User: Which surface of the target does this antibody Fv cover? The target is an AsnC/Lrp transcription regulator ligand binding domain-containing protein from Actinomycetes, possibly just one domain of it.

Target: MIRGFYTDLDPVAVGLPLQAMIAVNLQSSARGRIRNFIQQIRRKPQVMDVYFLAGPDDFILHVAARDTEDLRSFVVENLNADADVAGTQTSLIFEHLRGAAPL

Starting design: VH: EVQLVQSGAEVKKPGASVKVSCKASGYNFTNFYIHWVRQAPGQGLEWIGGISPFDGDTVYRRKFQGRVTMTADTSTSTVYMELSSLRSEDTAVYYCAREFIRTPLGVWGQGTLVTVSS VL: DVQVTQSPSSLSASVGDRVTITCRSSQSIEDDDEPSYLSWYLHKPGKAPQLLIYEISNRASGVPDRFSGSGSGTDFTLTISSLQPEDFATYYCMQFYGDRVTFGQGTKVEIK

Computed backbone of the complex, before any changes:
Amino acid sequence: MIRGFYTDLDPVAVGLPLQAMIAVNLQSSARGRIRNFIQQIRRKPQVMDVYFLAGPDDFILHVAARDTEDLRSFVVENLNADADVAGTQTSLIFEHLRGAAPL
Amino acid sequence: EVQLVQSGAEVKKPGASVKVSCKASGYNFTNFYIHWVRQAPGQGLEWIGGISPFDGDTVYRRKFQGRVTMTADTSTSTVYMELSSLRSEDTAVYYCAREFIRTPLGVWGQGTLVTVSS
Amino acid sequence: DVQVTQSPSSLSASVGDRVTITCRSSQSIEDDDEPSYLSWYLHKPGKAPQLLIYEISNRASGVPDRFSGSGSGTDFTLTISSLQPEDFATYYCMQFYGDRVTFGQGTKVEIK
Repeated sequence: MIRGFYTDLDPVAVGLPLQAMIAVNLQSSARGRIRNFIQQIRRKPQVMDVYFLAGPDDFILHVAARDTEDLRSFVVENLNADADVAGTQTSLIFEHLRGAAPL
Repeated sequence: EVQLVQSGAEVKKPGASVKVSCKASGYNFTNFYIHWVRQAPGQGLEWIGGISPFDGDTVYRRKFQGRVTMTADTSTSTVYMELSSLRSEDTAVYYCAREFIRTPLGVWGQGTLVTVSS
Repeated sequence: DVQVTQSPSSLSASVGDRVTITCRSSQSIEDDDEPSYLSWYLHKPGKAPQLLIYEISNRASGVPDRFSGSGSGTDFTLTISSLQPEDFATYYCMQFYGDRVTFGQGTKVEIK
């Protein structure tokens, strides 16, 4: 059964060759503002996906950036500069491989 | 230090166009929307629209759709707002302001007076 | 088409007075589908607007403790607990909803 047809854009082809996963932890006092934080960060053009997590890590952001300075400034200016952000951990993606199964 | 520095005052005739610049410094120019807000004499603040310098995406208040064009030049870290078919009621101070996730419109330019007089 | 209405449109007060300004929006800030937040600004002639309060109740950097914000849903309040000479200005509430900005019409606070 086909569920639909979607455009699958290559970030490299659109000028965003650098990808990363950014784990984000919020201050415990920020819980009442979590929903607005998610909605605001999703508006950022570098943000491909947001994964809202159970447990001690609050979010993982999948981002695409033009270069290392673009990635670094995204983290500093949008995350570390926010008083509600307790910490971040950035992991560069050197290769993304889809699984052999369709799901 | 984040700064927005705008171009100088303009005097225009009705029917002309004006193009105001807003040069950003102290941050990565493409990370944040730049919005334009004006205040006519004796009036409140009025939002005109905004632009993403990352991809050039724009949103305009419906009232200004068709008369306003916003552009961004990443090589100079500068946003432009052009308003055409000027009328006397377009006389105002025009501000650019930077959007930030928790402090929307927290950093403002110094303002540009545009006077439209016949 | 978000509409934001402030009350009162103007008021006269003395130094030391407690001042309360209200803001009502046609769009609830608690909508789950779009980013939405409410802020308060101070504006004096010849100067750029100044952010006072963001996300309903958070004071911006350098803003004195006498300024406070509260509210939820569609109804919001800015309070100045003890008015100072530098507080005579026009105050605006602003709602950001989706990718659009709407200002209230403003409240002018004048010296009595």

Expert: It covers helical stretches around target N36 to R43 and D70 to A81, plus loop residues including K44 to Q46 and D82 to D84. Numbering runs sequentially along each chain, with no antibody scheme. All structures and outcomes here are computational estimates, not measurements.

User: If the starting design, our first baseline, acquires light-chain D32W, which way does binding move?

Expert: Probably nowhere, so the baseline stays. Tryptophan loses the salt bridge to target R35 but still rests against it and keeps the backbone hydrogen bond to target Q39. The charge pairing seems dispensable.

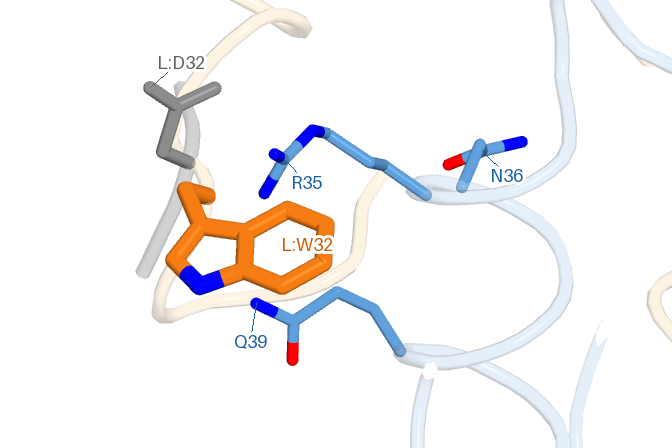
Light-chain D32W near target R35 and Q39, with the old side chain gray, the new one orange and target residues blue. Here and below, any dashes link polar atoms that lie close in one sampled model; some don't hold up in repeat predictions, and the text doesn't count them.

User: Is the light-chain E34A/E55R/N58R mutant predicted to bind more strongly?

Expert: No, it appears weaker. In the baseline, light-chain E34 grazes target Q39, E55 lies near the like-charged target D84, and N58 has no steady contact. Arginine near D84 sounds attractive, but the mutant has no reliable pose to explain the decline.

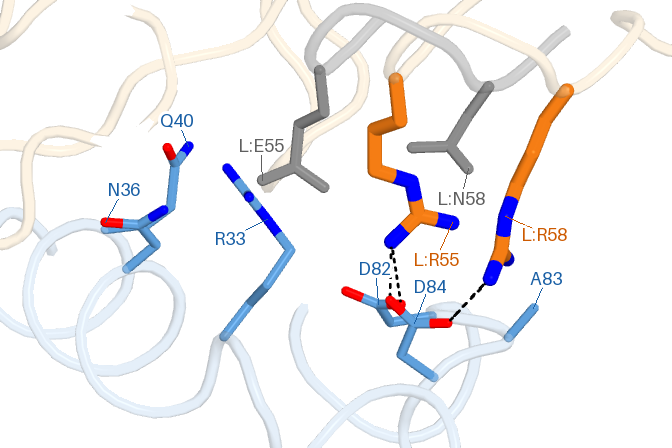
Light-chain E55R/N58R with target R33, D82 and D84.

User: Would dropping heavy-chain Y27H/I101V from the panel mean missing a better binder?

Expert: No, predicted binding declines sharply. Heavy-chain Y27 only brushes target E77, while I101 leans on target Q40. The shorter valine may lose that packing, but the mutant's placement is uncertain and neither mutation is isolated.

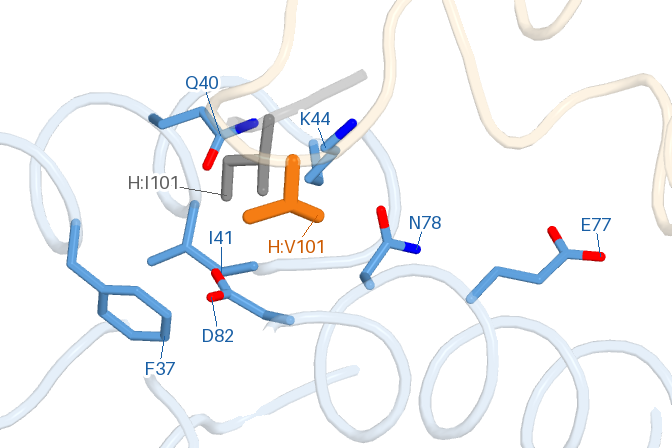
Heavy-chain I101V with target Q40, I41 and K44.

User: Suppose the baseline acquires heavy-chain R102H. Where does binding go?

Expert: Upward, most likely, and this becomes the baseline. Arginine forms salt bridges with target D82 and D84 but sits near the positive target R33. Histidine packs against and hydrogen-bonds to the same aspartates, plausibly with less repulsion. The gain comes despite light-chain P35 and Y37 losing their packing against target R43 and Q40, respectively.

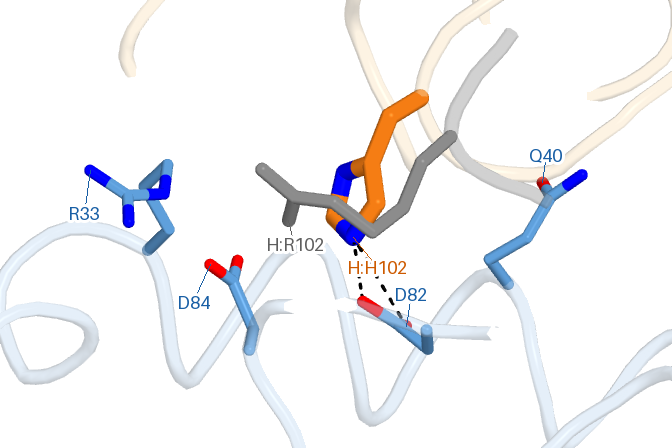
Heavy-chain R102H with target R33, D82 and D84.

User: Is heavy-chain N31T predicted to strengthen binding?

Expert: No, it appears far weaker, with no dependable pose. The asparagine hydrogen-bonds to target Q46, S73 and E77, and through its backbone to target K44. Threonine, shorter and branched, probably cannot reproduce the amide's network.

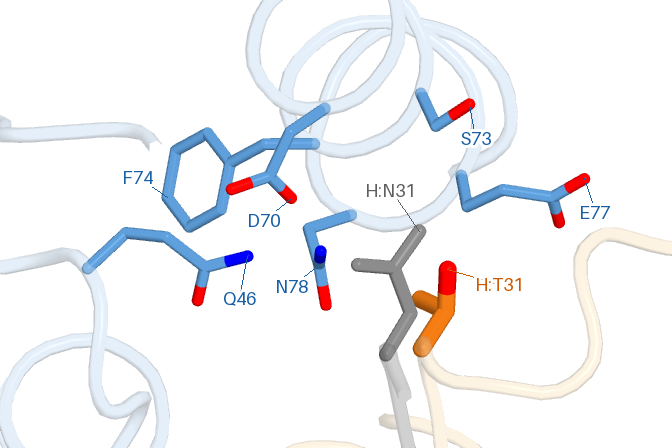
Heavy-chain N31T with target Q46, S73 and E77.

User: Would I miss a better binder by skipping heavy-chain F54Q?

Expert: No, computed binding falls steeply. The ring lies against target P45, Q46 and R66. The mutant cannot be placed reliably, but a flexible, polar glutamine is presumably a poor substitute for that broad nonpolar face.

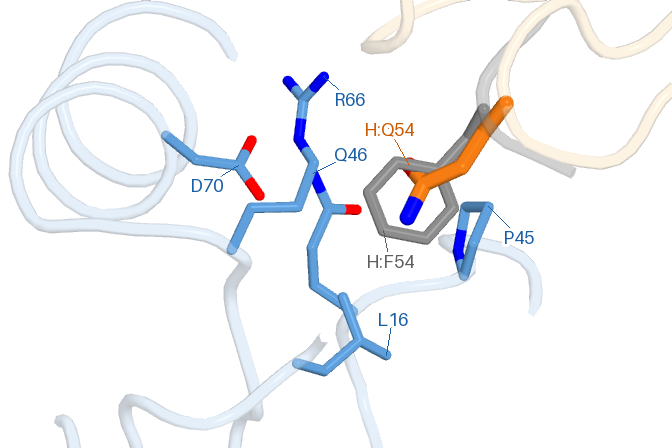
Heavy-chain F54Q with target P45, Q46 and R66.

User: Which way would binding move with heavy-chain F32Y?

Expert: Far downward, most likely. The phenylalanine packs against target E77. There may be no room for an added hydroxyl, though no trustworthy mutant structure confirms this.

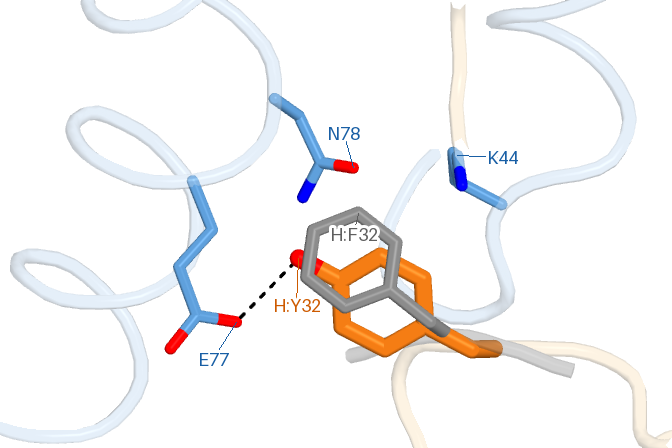
Heavy-chain F32Y with target E77 and N78.

User: Is heavy-chain N28Q/N31V with light-chain Y37N expected to bind more strongly?

Expert: No, it appears much weaker and has no clear pose. In the baseline, heavy-chain N28 hydrogen-bonds to target S73 and E77, and light-chain Y37 to the backbone of target N36. Valine cannot make the side-chain hydrogen bonds of heavy-chain N31, but any of these mutations could contribute.

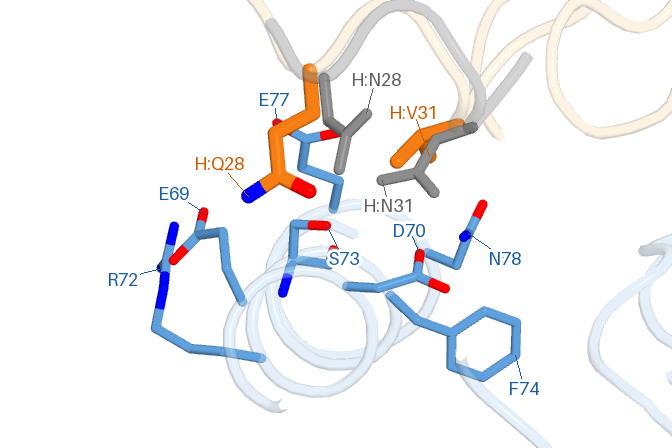
Heavy-chain N28Q/N31V laid onto the earlier design's pose, with target D70, S73 and E77.

User: If I drop heavy-chain T30I with light-chain F96L, do I lose a better binder?

Expert: No, predicted binding is about the same, so the baseline stays. Heavy-chain position 30 trades a hydrogen bond to target R66 for packing against target D70, while light-chain position 96 still only grazes target R43. Elsewhere, heavy-chain hydrogen bonds to target D70 and R43 appear and light-chain ones to target N36 vanish, perhaps cancelling out.

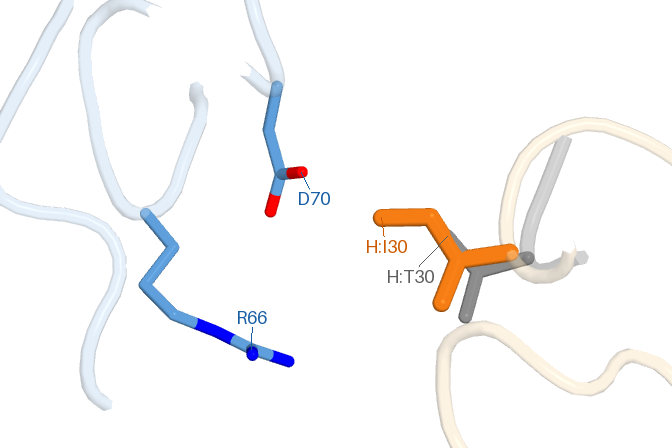
Heavy-chain T30I with target R66 and D70.

User: If the baseline takes heavy-chain H102G, where does binding move?

Expert: Sharply downward, by prediction, with no settled pose. Glycine removes the side chain that packs against and hydrogen-bonds to target D82 and D84, and it may also loosen the loop.

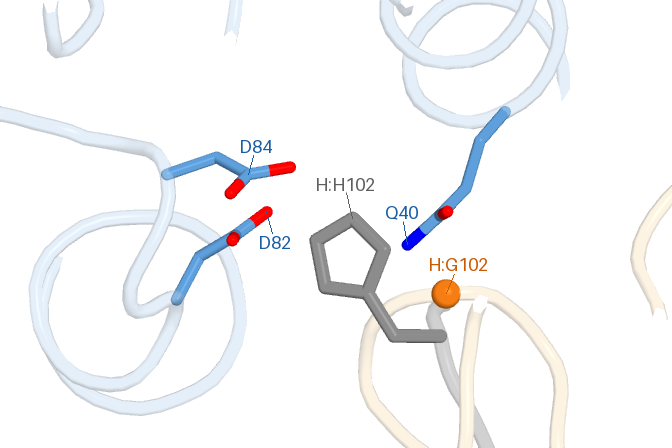
Heavy-chain H102G with target Q40, D82 and D84.

User: Is the heavy-chain N31R mutant predicted to bind more tightly?

Expert: No, it appears far weaker and cannot be placed with confidence. Arginine donates hydrogen bonds, but it is probably too long for the asparagine's niche among target Q46, S73 and E77.

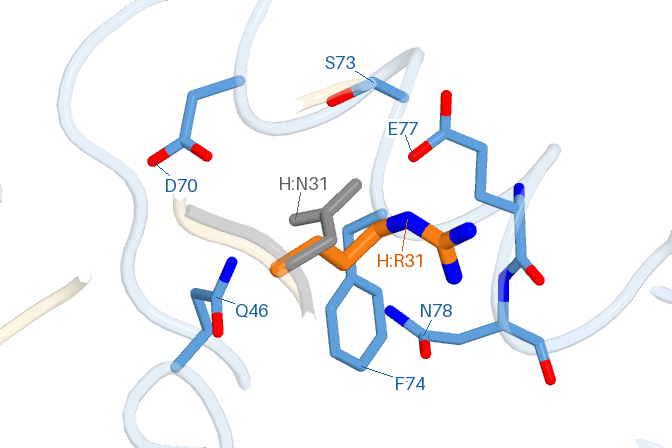
Heavy-chain N31R laid onto the earlier design's pose, with target Q46, S73 and E77.

User: Would leaving out heavy-chain F29I/T30I/T103V mean missing a better binder?

Expert: Yes, it is predicted to bind better and becomes the baseline. Heavy-chain I30 gives up target R66 for packing against target D70 and a backbone hydrogen bond to target Q46. Heavy-chain N28 gains a hydrogen bond to D70 and light-chain Y37 regains target Q40, though light-chain E55 loses a salt bridge to target R33. Heavy-chain positions 29 and 103 make no steady contact before or after. They may shape the loops, but no single mutation can take the credit.

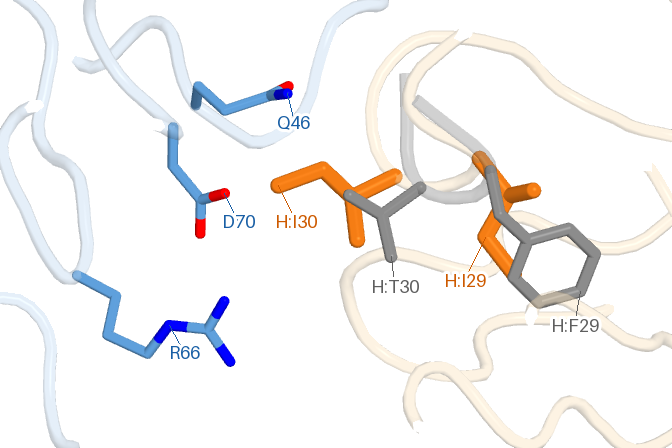
Heavy-chain F29I/T30I with target Q46, R66 and D70.

User: Which direction would binding take with heavy-chain H102G and light-chain D32E/P35V?

Expert: Steeply downward, most likely. In the baseline, light-chain D32 pairs with target R35, and light-chain P35 rests on target Q39. The mutant's pose is unresolved, but losing the histidine's bonds to target D82 and D84 may suffice, given the result for H102G alone.

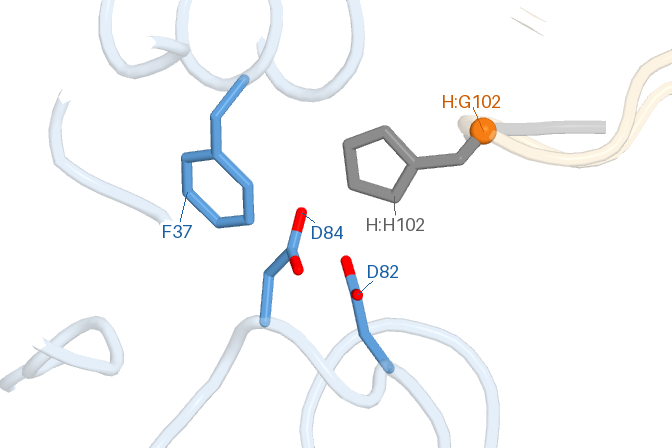
Heavy-chain H102G laid onto the earlier design's pose, with target F37, D82 and D84.

User: Is light-chain F96L alone predicted to bind more strongly?

Expert: No, it appears comparable, and the baseline keeps phenylalanine. The ring packs against target R43 while leucine makes no steady contact, so that packing seems to contribute little.

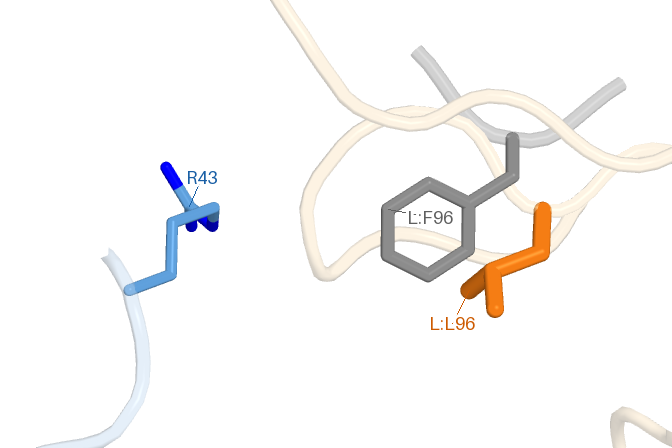
Light-chain F96L with target R43.

User: Would cutting heavy-chain I30R/N31S/I101A cost me a better binder?

Expert: No, modelled binding drops greatly, leaving no reliable pose. Heavy-chain I30 packs against target D70, and heavy-chain I101 against target Q40 and N78. Both are replaced along with the hydrogen-bonding asparagine, so the blame cannot be apportioned.

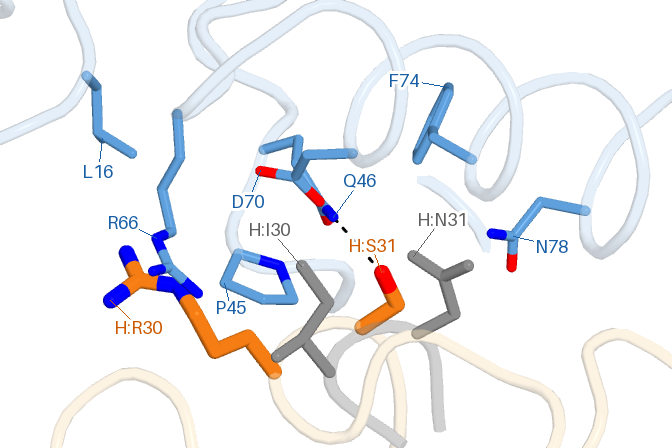
Heavy-chain I30R/N31S with target Q46, R66 and D70.

User: Suppose the baseline acquires heavy-chain N31F and light-chain P35F/Y37S. Where does binding go?

Expert: Far downward, most likely, with the pose uncertain. In the baseline, light-chain P35 touches target Q39, and light-chain Y37 packs against target N36 and hydrogen-bonds to target Q40. Those contacts may suffer, and phenylalanine lacks the amide that heavy-chain position 31 seems to need.

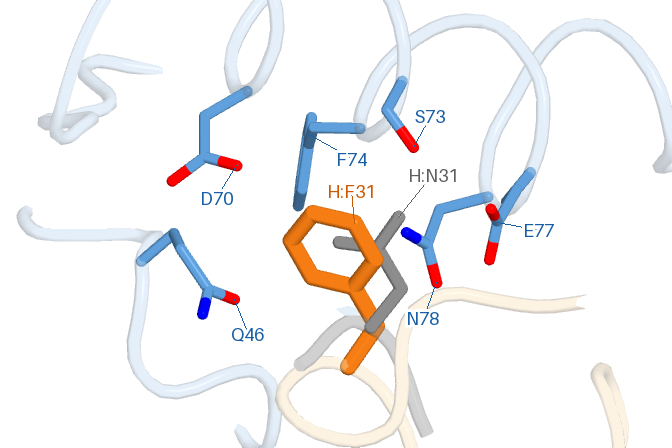
Heavy-chain N31F with target Q46, S73 and E77.

User: Is heavy-chain D55N/P104G predicted to bind more strongly?

Expert: Yes, it appears stronger and becomes the baseline. Before and after, heavy-chain position 55 just brushes target P45 and position 104 has no steady contact, so their own contacts don't explain it. However, heavy-chain F100 now packs against target D82, heavy-chain I101 shifts from target N78 to I41, and heavy-chain N31 gains a backbone hydrogen bond to N78. Glycine may let CDR-H3 settle differently, though neither mutation is isolated.

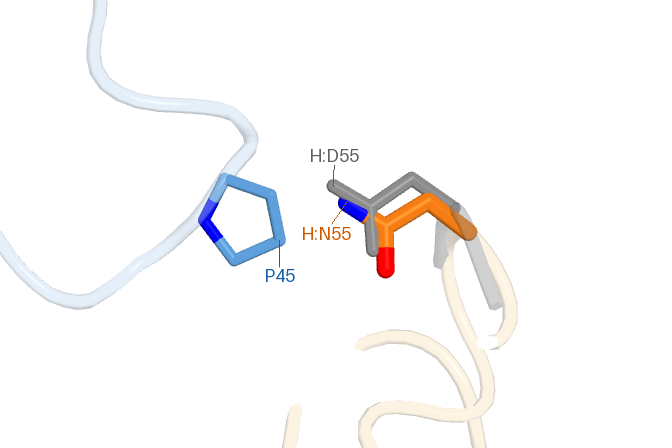
Heavy-chain D55N with target P45.

User: Which design is best overall?

Expert: The one carrying heavy-chain F29I/T30I/D55N/R102H/T103V/P104G with the light chain unchanged. It is predicted to bind far better than the start, and its modelled interface is confident.

Final design: VH: EVQLVQSGAEVKKPGASVKVSCKASGYNIINFYIHWVRQAPGQGLEWIGGISPFNGDTVYRRKFQGRVTMTADTSTSTVYMELSSLRSEDTAVYYCAREFIHVGLGVWGQGTLVTVSS VL: DVQVTQSPSSLSASVGDRVTITCRSSQSIEDDDEPSYLSWYLHKPGKAPQLLIYEISNRASGVPDRFSGSGSGTDFTLTISSLQPEDFATYYCMQFYGDRVTFGQGTKVEIK

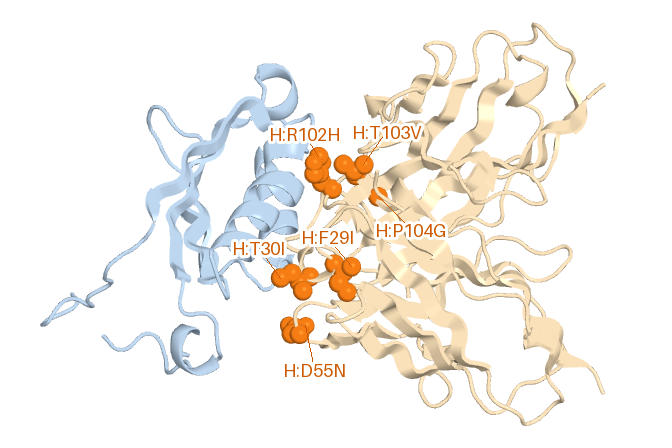
The whole final complex, with the target pale blue, the binder pale orange and side chains that differ from the start as orange spheres.

User: What does this target want from a binder?

Expert: The predictions favor an interface carried by the heavy chain. They favor asparagine at heavy-chain 31 for hydrogen bonds to target Q46, S73 and E77, and histidine at heavy-chain 102, over arginine or glycine, beside target D82 and D84. Phenylalanine suits heavy-chain 32, against target E77 and N78, and heavy-chain 54, against target L16, P45 and Q46. Isoleucines at heavy-chain 30 and 101 and the loop changes around them have support only from combined mutations.

Light-chain positions 32 and 96 appear to tolerate tryptophan and leucine, respectively, without gain. The predictions argue against replacing heavy-chain N31, adding a hydroxyl to heavy-chain F32, swapping heavy-chain F54 for glutamine or removing the side chain of heavy-chain H102.